# Fitting an antibody to a polar helical face of a TrmB family regulator

How does an antibody grip a surface where lysine, arginine, glutamine and serine sit beside hydrophobic side chains? Polar groups give up water when buried and need partners in return, while the nonpolar ones need a close fit. That is the problem at this largely helical site on a TrmB family transcriptional regulator from Eubacteriales.

Target sequence: MKAQFITAEEVQDVLGVSRSKAYQIVQGMNRELKAQGFITISGKCPIAYFRKKFYGLEFDQNDRITPAPCSA

Starting antibody Fv: VH: QVQLVQSGAEVKKPGASVKLSCKASGFTFTNYNISWVRQAPGQGLEWMGEIGPEYNIPNYAQKFQGRVTITADTSTSTAYMELSSLRSEDTAVYYCARNALYFDSSTPYGITFLLDSWGQGTLVTVSS VL: DIQMTQSPSSLSASVGDKVTITCHASQGIGGALAWYQQKPGKAPKPLIYAASNLQSGVPSRFSGGGSGADYTLTISSLQPEDFATYYCQQDGKDPWTFGQGTKVEIK

Predicted starting complex, target first:
Amino acid sequence: MKAQFITAEEVQDVLGVSRSKAYQIVQGMNRELKAQGFITISGKCPIAYFRKKFYGLEFDQNDRITPAPCSA
Amino acid sequence: QVQLVQSGAEVKKPGASVKLSCKASGFTFTNYNISWVRQAPGQGLEWMGEIGPEYNIPNYAQKFQGRVTITADTSTSTAYMELSSLRSEDTAVYYCARNALYFDSSTPYGITFLLDSWGQGTLVTVSS
Amino acid sequence: DIQMTQSPSSLSASVGDKVTITCHASQGIGGALAWYQQKPGKAPKPLIYAASNLQSGVPSRFSGGGSGADYTLTISSLQPEDFATYYCQQDGKDPWTFGQGTKVEIK
Repeated sequence: MKAQFITAEEVQDVLGVSRSKAYQIVQGMNRELKAQGFITISGKCPIAYFRKKFYGLEFDQNDRITPAPCSA
Repeated sequence: QVQLVQSGAEVKKPGASVKLSCKASGFTFTNYNISWVRQAPGQGLEWMGEIGPEYNIPNYAQKFQGRVTITADTSTSTAYMELSSLRSEDTAVYYCARNALYFDSSTPYGITFLLDSWGQGTLVTVSS
Repeated sequence: DIQMTQSPSSLSASVGDKVTITCHASQGIGGALAWYQQKPGKAPKPLIYAASNLQSGVPSRFSGGGSGADYTLTISSLQPEDFATYYCQQDGKDPWTFGQGTKVEIK
């Protein structure tokens, strides 16, 4: 099954940030999407938009995030 | 103009609790995390934790876990910090500060955080 | 926790001097570093974010640099209003931590 959204908990895991900062990041992305006229869902963000903001992250064939190969 | 106005100075005895307030104006309160930072007399700055006001999601530095409670009231645009079991080493100026998120392509992950606006500080004195 | 160590802890300088303050993190922080200026009795004021970006309204005599675990704040020509204490702060890992401060005094 292909993921359509990334949750704040998944953002926390991928970016290594606290839960409060993960929610702040998702809120920030959703605020940008709302300003463009999109409907957003609280606590998660379209994974395509997350991918746009965080280059260098890798996604598997199900659009799930894997550790970036260039961690240096 | 962005403002964070803090409650007045407090004098407490060891073992008591203190609850400080931080009233925000000039910005959309729910768009920013609010951090609390303290400074003991003649000492440096120590981050205590923060609150995300939209969902009331706190994050505490482990040193303060179990003694600190940080909350927000979105109807009054006010953040609160309560510190319990006070000791003399808790004597400090306590600041609230706005934690701004920037999406910035100059960093490896395209984000940065900044404490971009600070309250005036609240002196809490703990003495027997 | 990431420990931030500033050097020097204090310095005396004259107006017009070039001042360099260093900040060492106990592990790499990927440029997630801010600098703050604090004058006595006042709240800290942000100067630099993400290691090298000047905050709006900060004079161009301030600059930041470094990468990995080692960072610098430079004041190219010290002015009377620059006598203050300067703090570095990492925002790469919770808890956020500050350096112990560098006091810049008039000579």

Every structure and outcome here is inferred from a computational model rather than measured. Numbering is sequential along each chain, and each variant is built on the best design so far, the incumbent.

## 1. Heavy I57L

Heavy I57 in CDR-H2 rests against target R19, S20 and Y23. With leucine, predicted affinity holds steady, so the incumbent stays. L57 keeps S20 and Y23, suggesting that the R19 contact matters little.

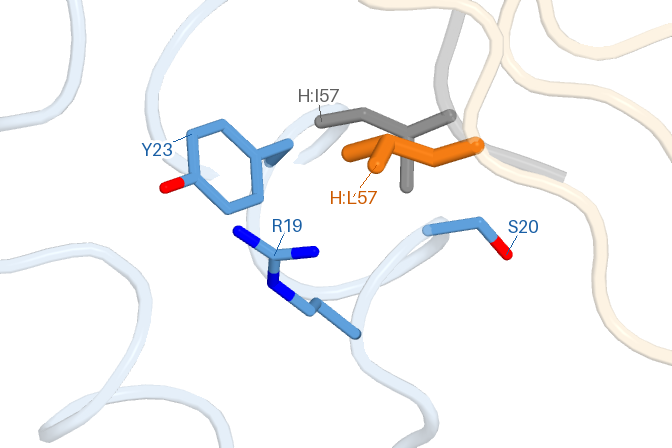
Heavy I57L beside target R19, S20 and Y23, with the old side chain gray, the new one orange and target residues blue. These views use one predicted model apiece and draw its polar contacts as dashes; the text follows the consensus of the predictions, so the two can differ.

## 2. Heavy E50K

Heavy E50 in CDR-H2 forms a salt bridge with target K21 and a hydrogen bond with S20. The swap is predicted to impair binding severely and is dropped. No reliable pose emerges, plausibly because a positive charge now faces K21.

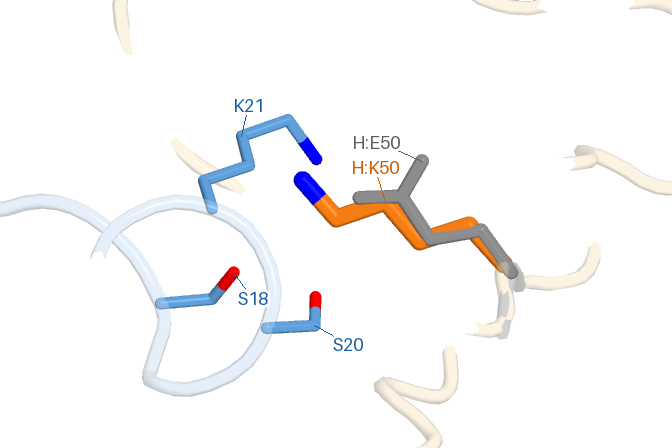
Heavy E50K laid onto the incumbent's pose, near target S18, S20 and K21.

## 3. Heavy N99T

Heavy N99 in CDR-H3 hydrogen-bonds through its backbone to target Q24. This variant comes out level in the prediction, and N99 stays. Threonine preserves that bond, as expected for a main-chain interaction.

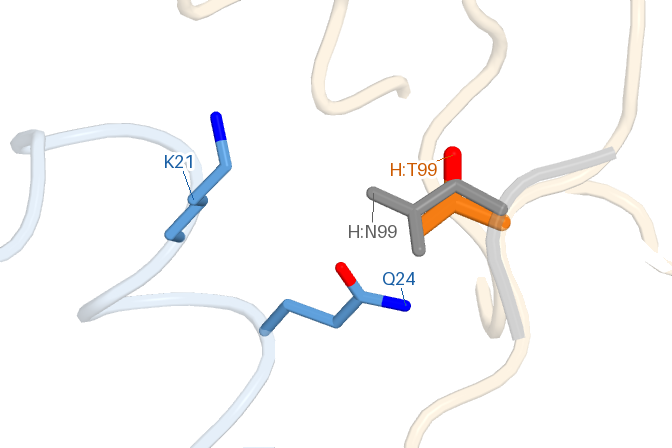
Heavy N99T with target K21 and Q24.

## 4. Heavy F113L

Heavy F113 in CDR-H3 lies across target K21, Q24 and I25. Predicted affinity falls, so phenylalanine is retained. The model cannot place this variant confidently, but leucine may be too small to cover that stretch of helix.

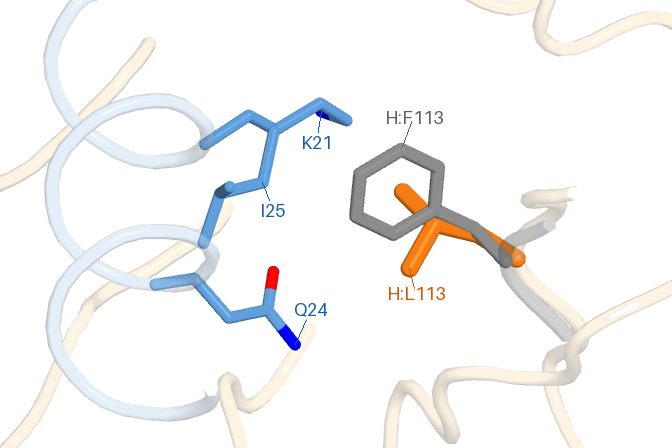
Heavy F113L laid onto the incumbent's pose, beside target K21, Q24 and I25.

## 5. Heavy G52N

Heavy G52 in CDR-H2 has no consistent contact with the target. Asparagine is predicted to improve binding, making this the incumbent. N52 sits against target S20 and hydrogen-bonds to Q27. Nearby, heavy N33 gains a bond to the S20 backbone, while heavy E50 loses its bond to that serine. The new amide probably fills a gap while satisfying a polar partner.

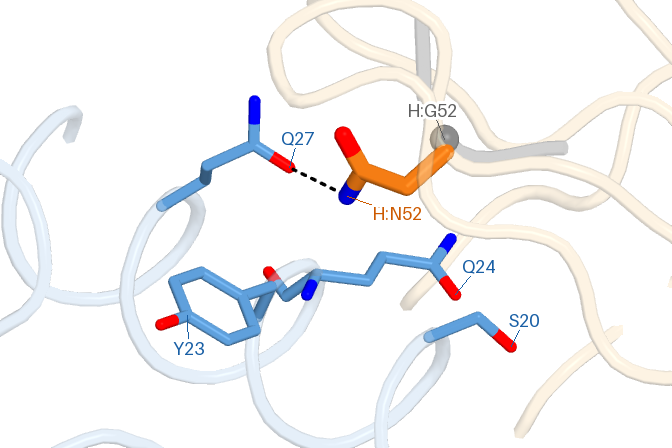
Heavy G52N among target S20, Y23, Q24 and Q27.

## 6. Heavy N52H/Y55K/N99D/F103G

On the heavy chain, N52 meets target S20 and Q27, Y55 meets Y23, Q27 and S42, and N99 bonds to Q24. Heavy F103 covers target G28, M29, E32 and K53. The combination comes out far behind in the prediction and is discarded.

H52 loses the Q27 hydrogen bond, K55 keeps only Y23, and G103 merely grazes K53, while D99 still bonds to Q24. Removing two aromatic rings is a likely cost, though no swap is isolated.

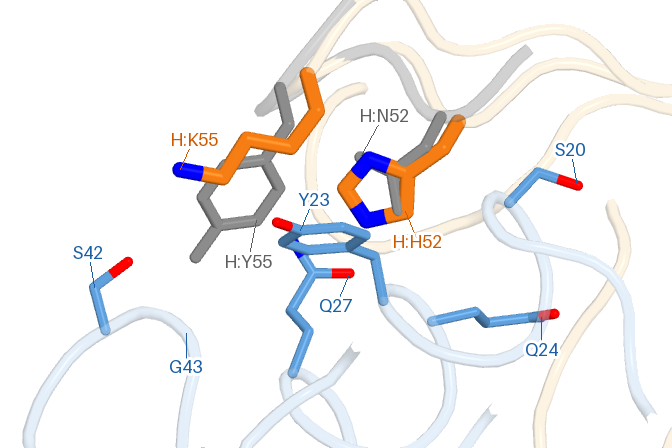
Heavy N52H/Y55K with target S20, Y23, Q24, Q27, S42 and G43.

## 7. Light W96S

Light W96 in CDR-L3 leans on target K21. Predicted affinity rises, and the swap is carried forward. S96 makes no lasting contact itself, but the salt bridge to K21 passes from light D94 to light D91. Hydrogen bonds from light D94 and heavy N59 to target S18 disappear. Removing the bulky ring may let the lysine reach a better-placed carboxylate.

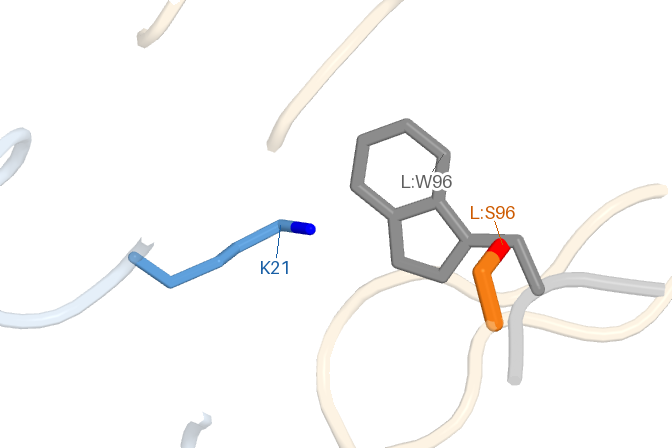
Light W96S next to target K21.

## 8. Heavy N31D/Y32E/Y55W/Y109L

In CDR-H1, heavy N31 hydrogen-bonds to target R31, and heavy Y32 brushes Q24. Heavy Y55 contacts target Y23, Q27 and S42, while heavy Y109 in CDR-H3 skims L15, K53 and F54. The variant comes out ahead in the prediction and becomes the incumbent.

Heavy D31 and E32 both form salt bridges with target R31, and the glutamate also bonds to Q24. W55 lies against Y23, S42 and G43, while L109 remains peripheral. Pairing acids with arginine is an appealing explanation, but the four swaps arrive together.

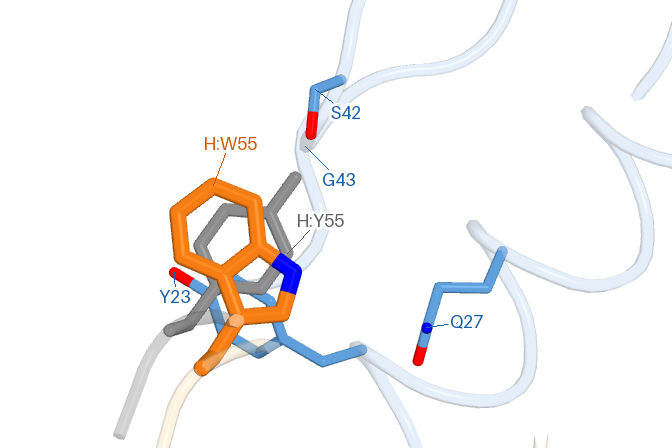
Heavy Y55W with target Y23, Q27, S42 and G43.

## 9. Heavy F103K

Heavy F103 in CDR-H3 spans target G28, M29, E32 and K53. Lysine is predicted to impair binding and is not kept. It forms a salt bridge with target E32, but gives up G28 and M29 and sits near the positive K53. The ion pair apparently cannot repay the lost packing and added repulsion.

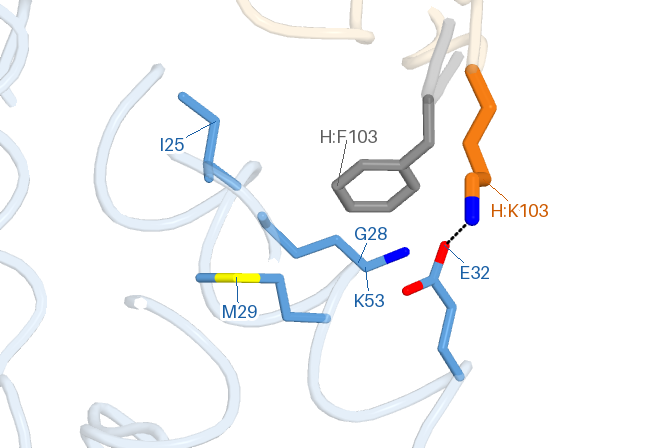
Heavy F103K amid target I25, G28, M29, E32 and K53.

## 10. Light K93R

Light K93 in CDR-L3 has no regular partner on the target. Predicted affinity is essentially unchanged, and the incumbent stands. Arginine finds no partner either, which fits a conservative swap outside the contact surface.

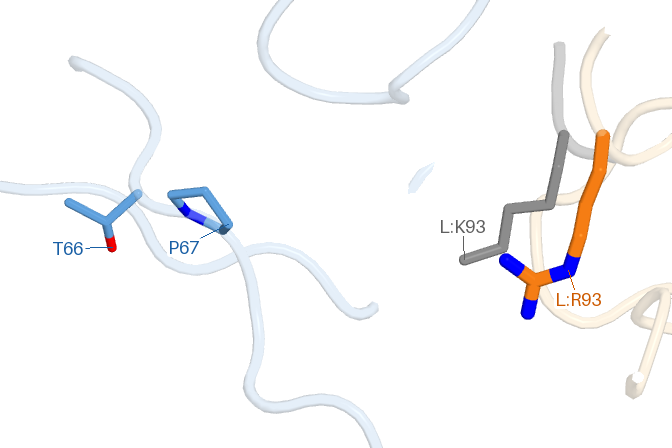
Light K93R with target T66 and P67.

## 11. Heavy E54P

Heavy E54 in CDR-H2 touches and hydrogen-bonds to target Q27. The prediction is a tie, so E54 stays. Proline keeps the contact without the bond, and heavy W55 loses target G43. Neither lost interaction appears essential.

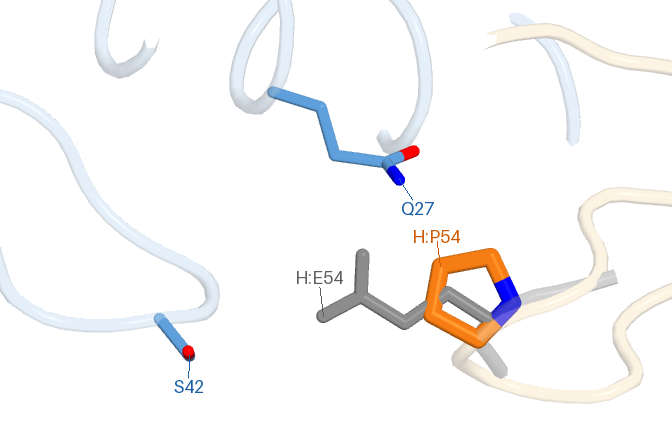
Heavy E54P near target Q27 and S42.

## 12. Heavy D31Y/N52V/T107K with light D91R

Heavy D31 pairs with target R31, heavy N52 meets S20 and Q27, and light D91 pairs with K21. Heavy T107 has no stable contact. Predicted affinity falls sharply, and the variant is dropped.

There is no trustworthy pose to inspect. Chemically, the set removes two acids facing basic residues, reverses one of those charges and deletes the amide serving Q27. Any of these could contribute.

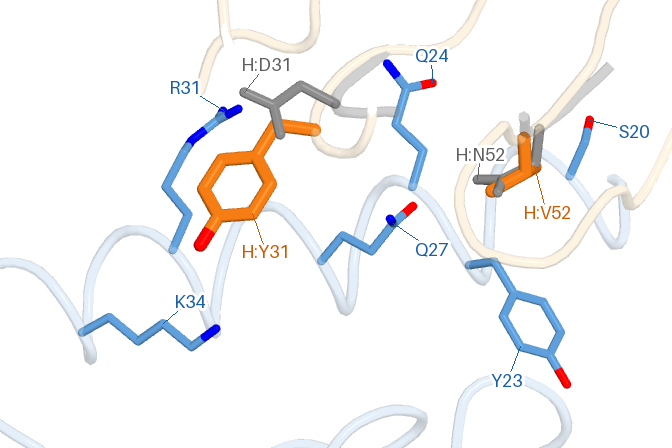
Heavy D31Y/N52V with target S20, Y23, Q24, Q27 and R31.

## 13. Heavy F103W/F113M with light D91Y/D94S

Heavy F103 covers the patch around target M29, and heavy F113 covers K21, Q24 and I25. Light D91 pairs with target K21, while light D94 grazes S18. Together the swaps are predicted to impair binding greatly, and none is kept.

The placement is uncertain. Reshaping both phenylalanine sites while removing a partner of K21 may be too disruptive, but the blame cannot be divided.

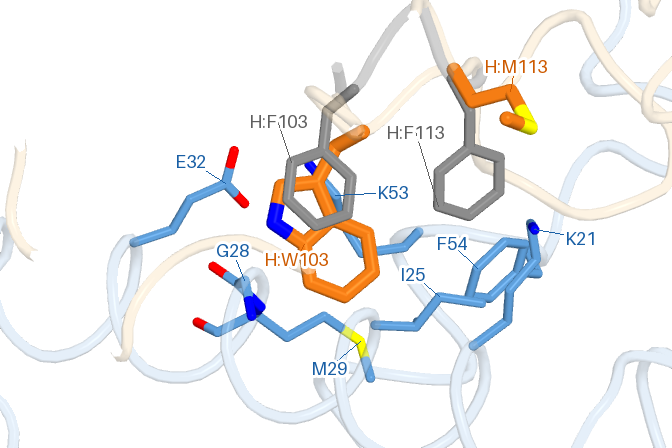
Heavy F103W/F113M laid onto the incumbent's pose, with target K21, I25, M29, E32, K53 and F54.

## 14. Heavy W55Y

Heavy W55 rests on target Y23, S42 and G43. Restoring tyrosine leaves predicted affinity about the same, so W55 remains. Tyrosine contacts Y23 and Q27 and hydrogen-bonds to S42 and the G43 backbone. Either ring seems adequate, which suggests that the gain in variant 8 comes from its other swaps.

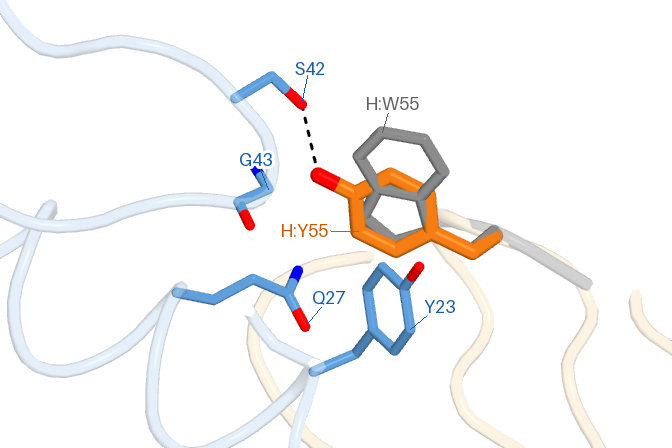
Heavy W55Y beside target Y23, Q27, S42 and G43.

## 15. Heavy N33H

Heavy N33 in CDR-H1 hydrogen-bonds to target Q24 and the S20 backbone. Histidine comes out behind in the prediction and is set aside. It keeps both bonds and adds packing against S20 and K21, while heavy N52 loses touch with S20. Crowding is possible, but the contacts do not clearly explain the result.

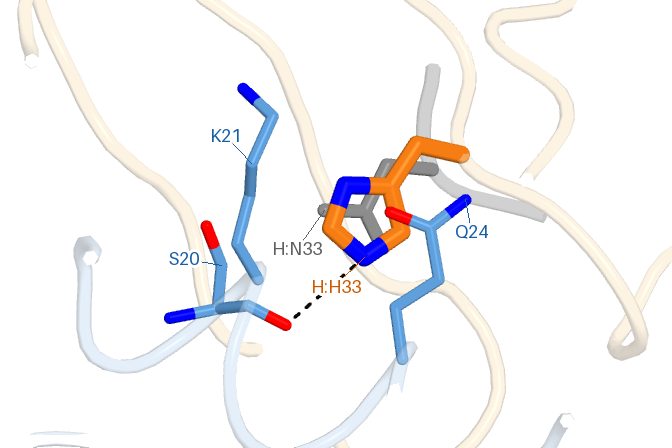
Heavy N33H with target S20, K21 and Q24.

## 16. Heavy E32T/A100N/L109Y with light D94H

Heavy E32 engages target R31 and Q24. The others make only glancing contacts: heavy A100 with Q24, heavy L109 around F54, and light D94 with S18. Predicted affinity falls steeply, leaving the incumbent in place.

The pose shifts, and T32 loses both the salt bridge and the hydrogen bond. N100 stays marginal, Y109 settles against target L15, F54 and L57, and light H94 meets S18. Losing the acid may outweigh this extra packing, although it is not tested alone.

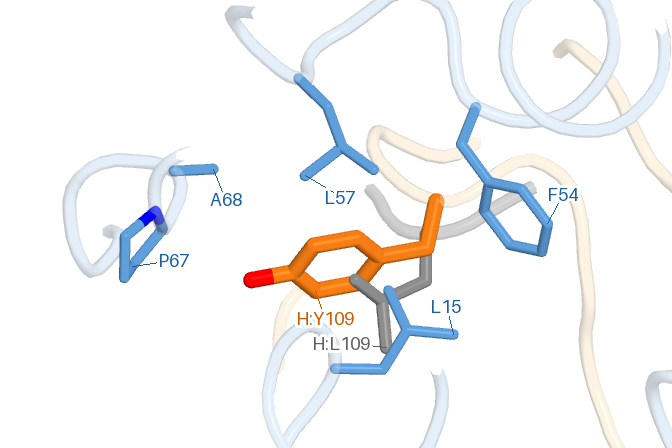
Heavy L109Y near target L15, F54, L57 and P67.

## 17. Heavy D31N/E32Y/N52G/W55Y

These swaps restore four starting residues. Heavy D31 and E32 pair with target R31, heavy N52 meets S20 and Q27, and heavy W55 covers Y23, S42 and G43. The variant comes out far behind in the prediction and is rejected.

The pose moves, and both R31 salt bridges vanish along with the contacts at heavy 52. Since W55Y alone is neutral, the other three reversions probably account for the loss as a group.

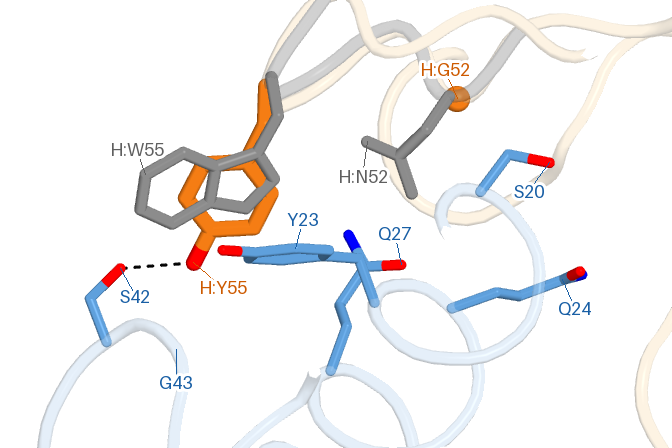
Heavy N52G/W55Y with target S20, Y23, Q24, Q27, S42 and G43.

## The resulting design

The best design is variant 8, which carries heavy N31D/Y32E/G52N/Y55W/Y109L and light W96S. Its predicted affinity is far above that of the start, and its interface is modelled with confidence.

Final sequence: VH: QVQLVQSGAEVKKPGASVKLSCKASGFTFTDENISWVRQAPGQGLEWMGEINPEWNIPNYAQKFQGRVTITADTSTSTAYMELSSLRSEDTAVYYCARNALYFDSSTPLGITFLLDSWGQGTLVTVSS VL: DIQMTQSPSSLSASVGDKVTITCHASQGIGGALAWYQQKPGKAPKPLIYAASNLQSGVPSRFSGGGSGADYTLTISSLQPEDFATYYCQQDGKDPSTFGQGTKVEIK

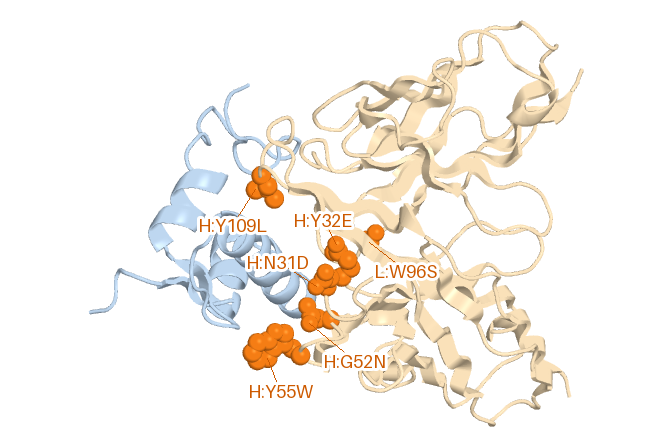
The whole final complex, with the target pale blue, the binder pale orange and side chains that differ from the start as orange spheres.

## What this target wants

The predictions favor acids facing the target's basic residues: heavy E50 and light D91 for K21, and probably heavy D31 and E32 for R31. Serine is preferred to tryptophan at light 96, perhaps because it leaves room around K21.

Between those charges, they favor compact amides. Heavy N33 and N52 serve target S20, Q24 and Q27, and histidine at 33 or glycine at 52 does less well.

For packing, they favor phenylalanine at heavy 103 and 113, with either tyrosine or tryptophan at heavy 55 against target Y23. Heavy 54, 57 and 99 and light 93 tolerate the single swaps tried.

The changes to avoid, on these predictions, are placing positive charge near target K21 or K53, shrinking the phenylalanines, and giving up the acids around R31, even when new contacts appear elsewhere.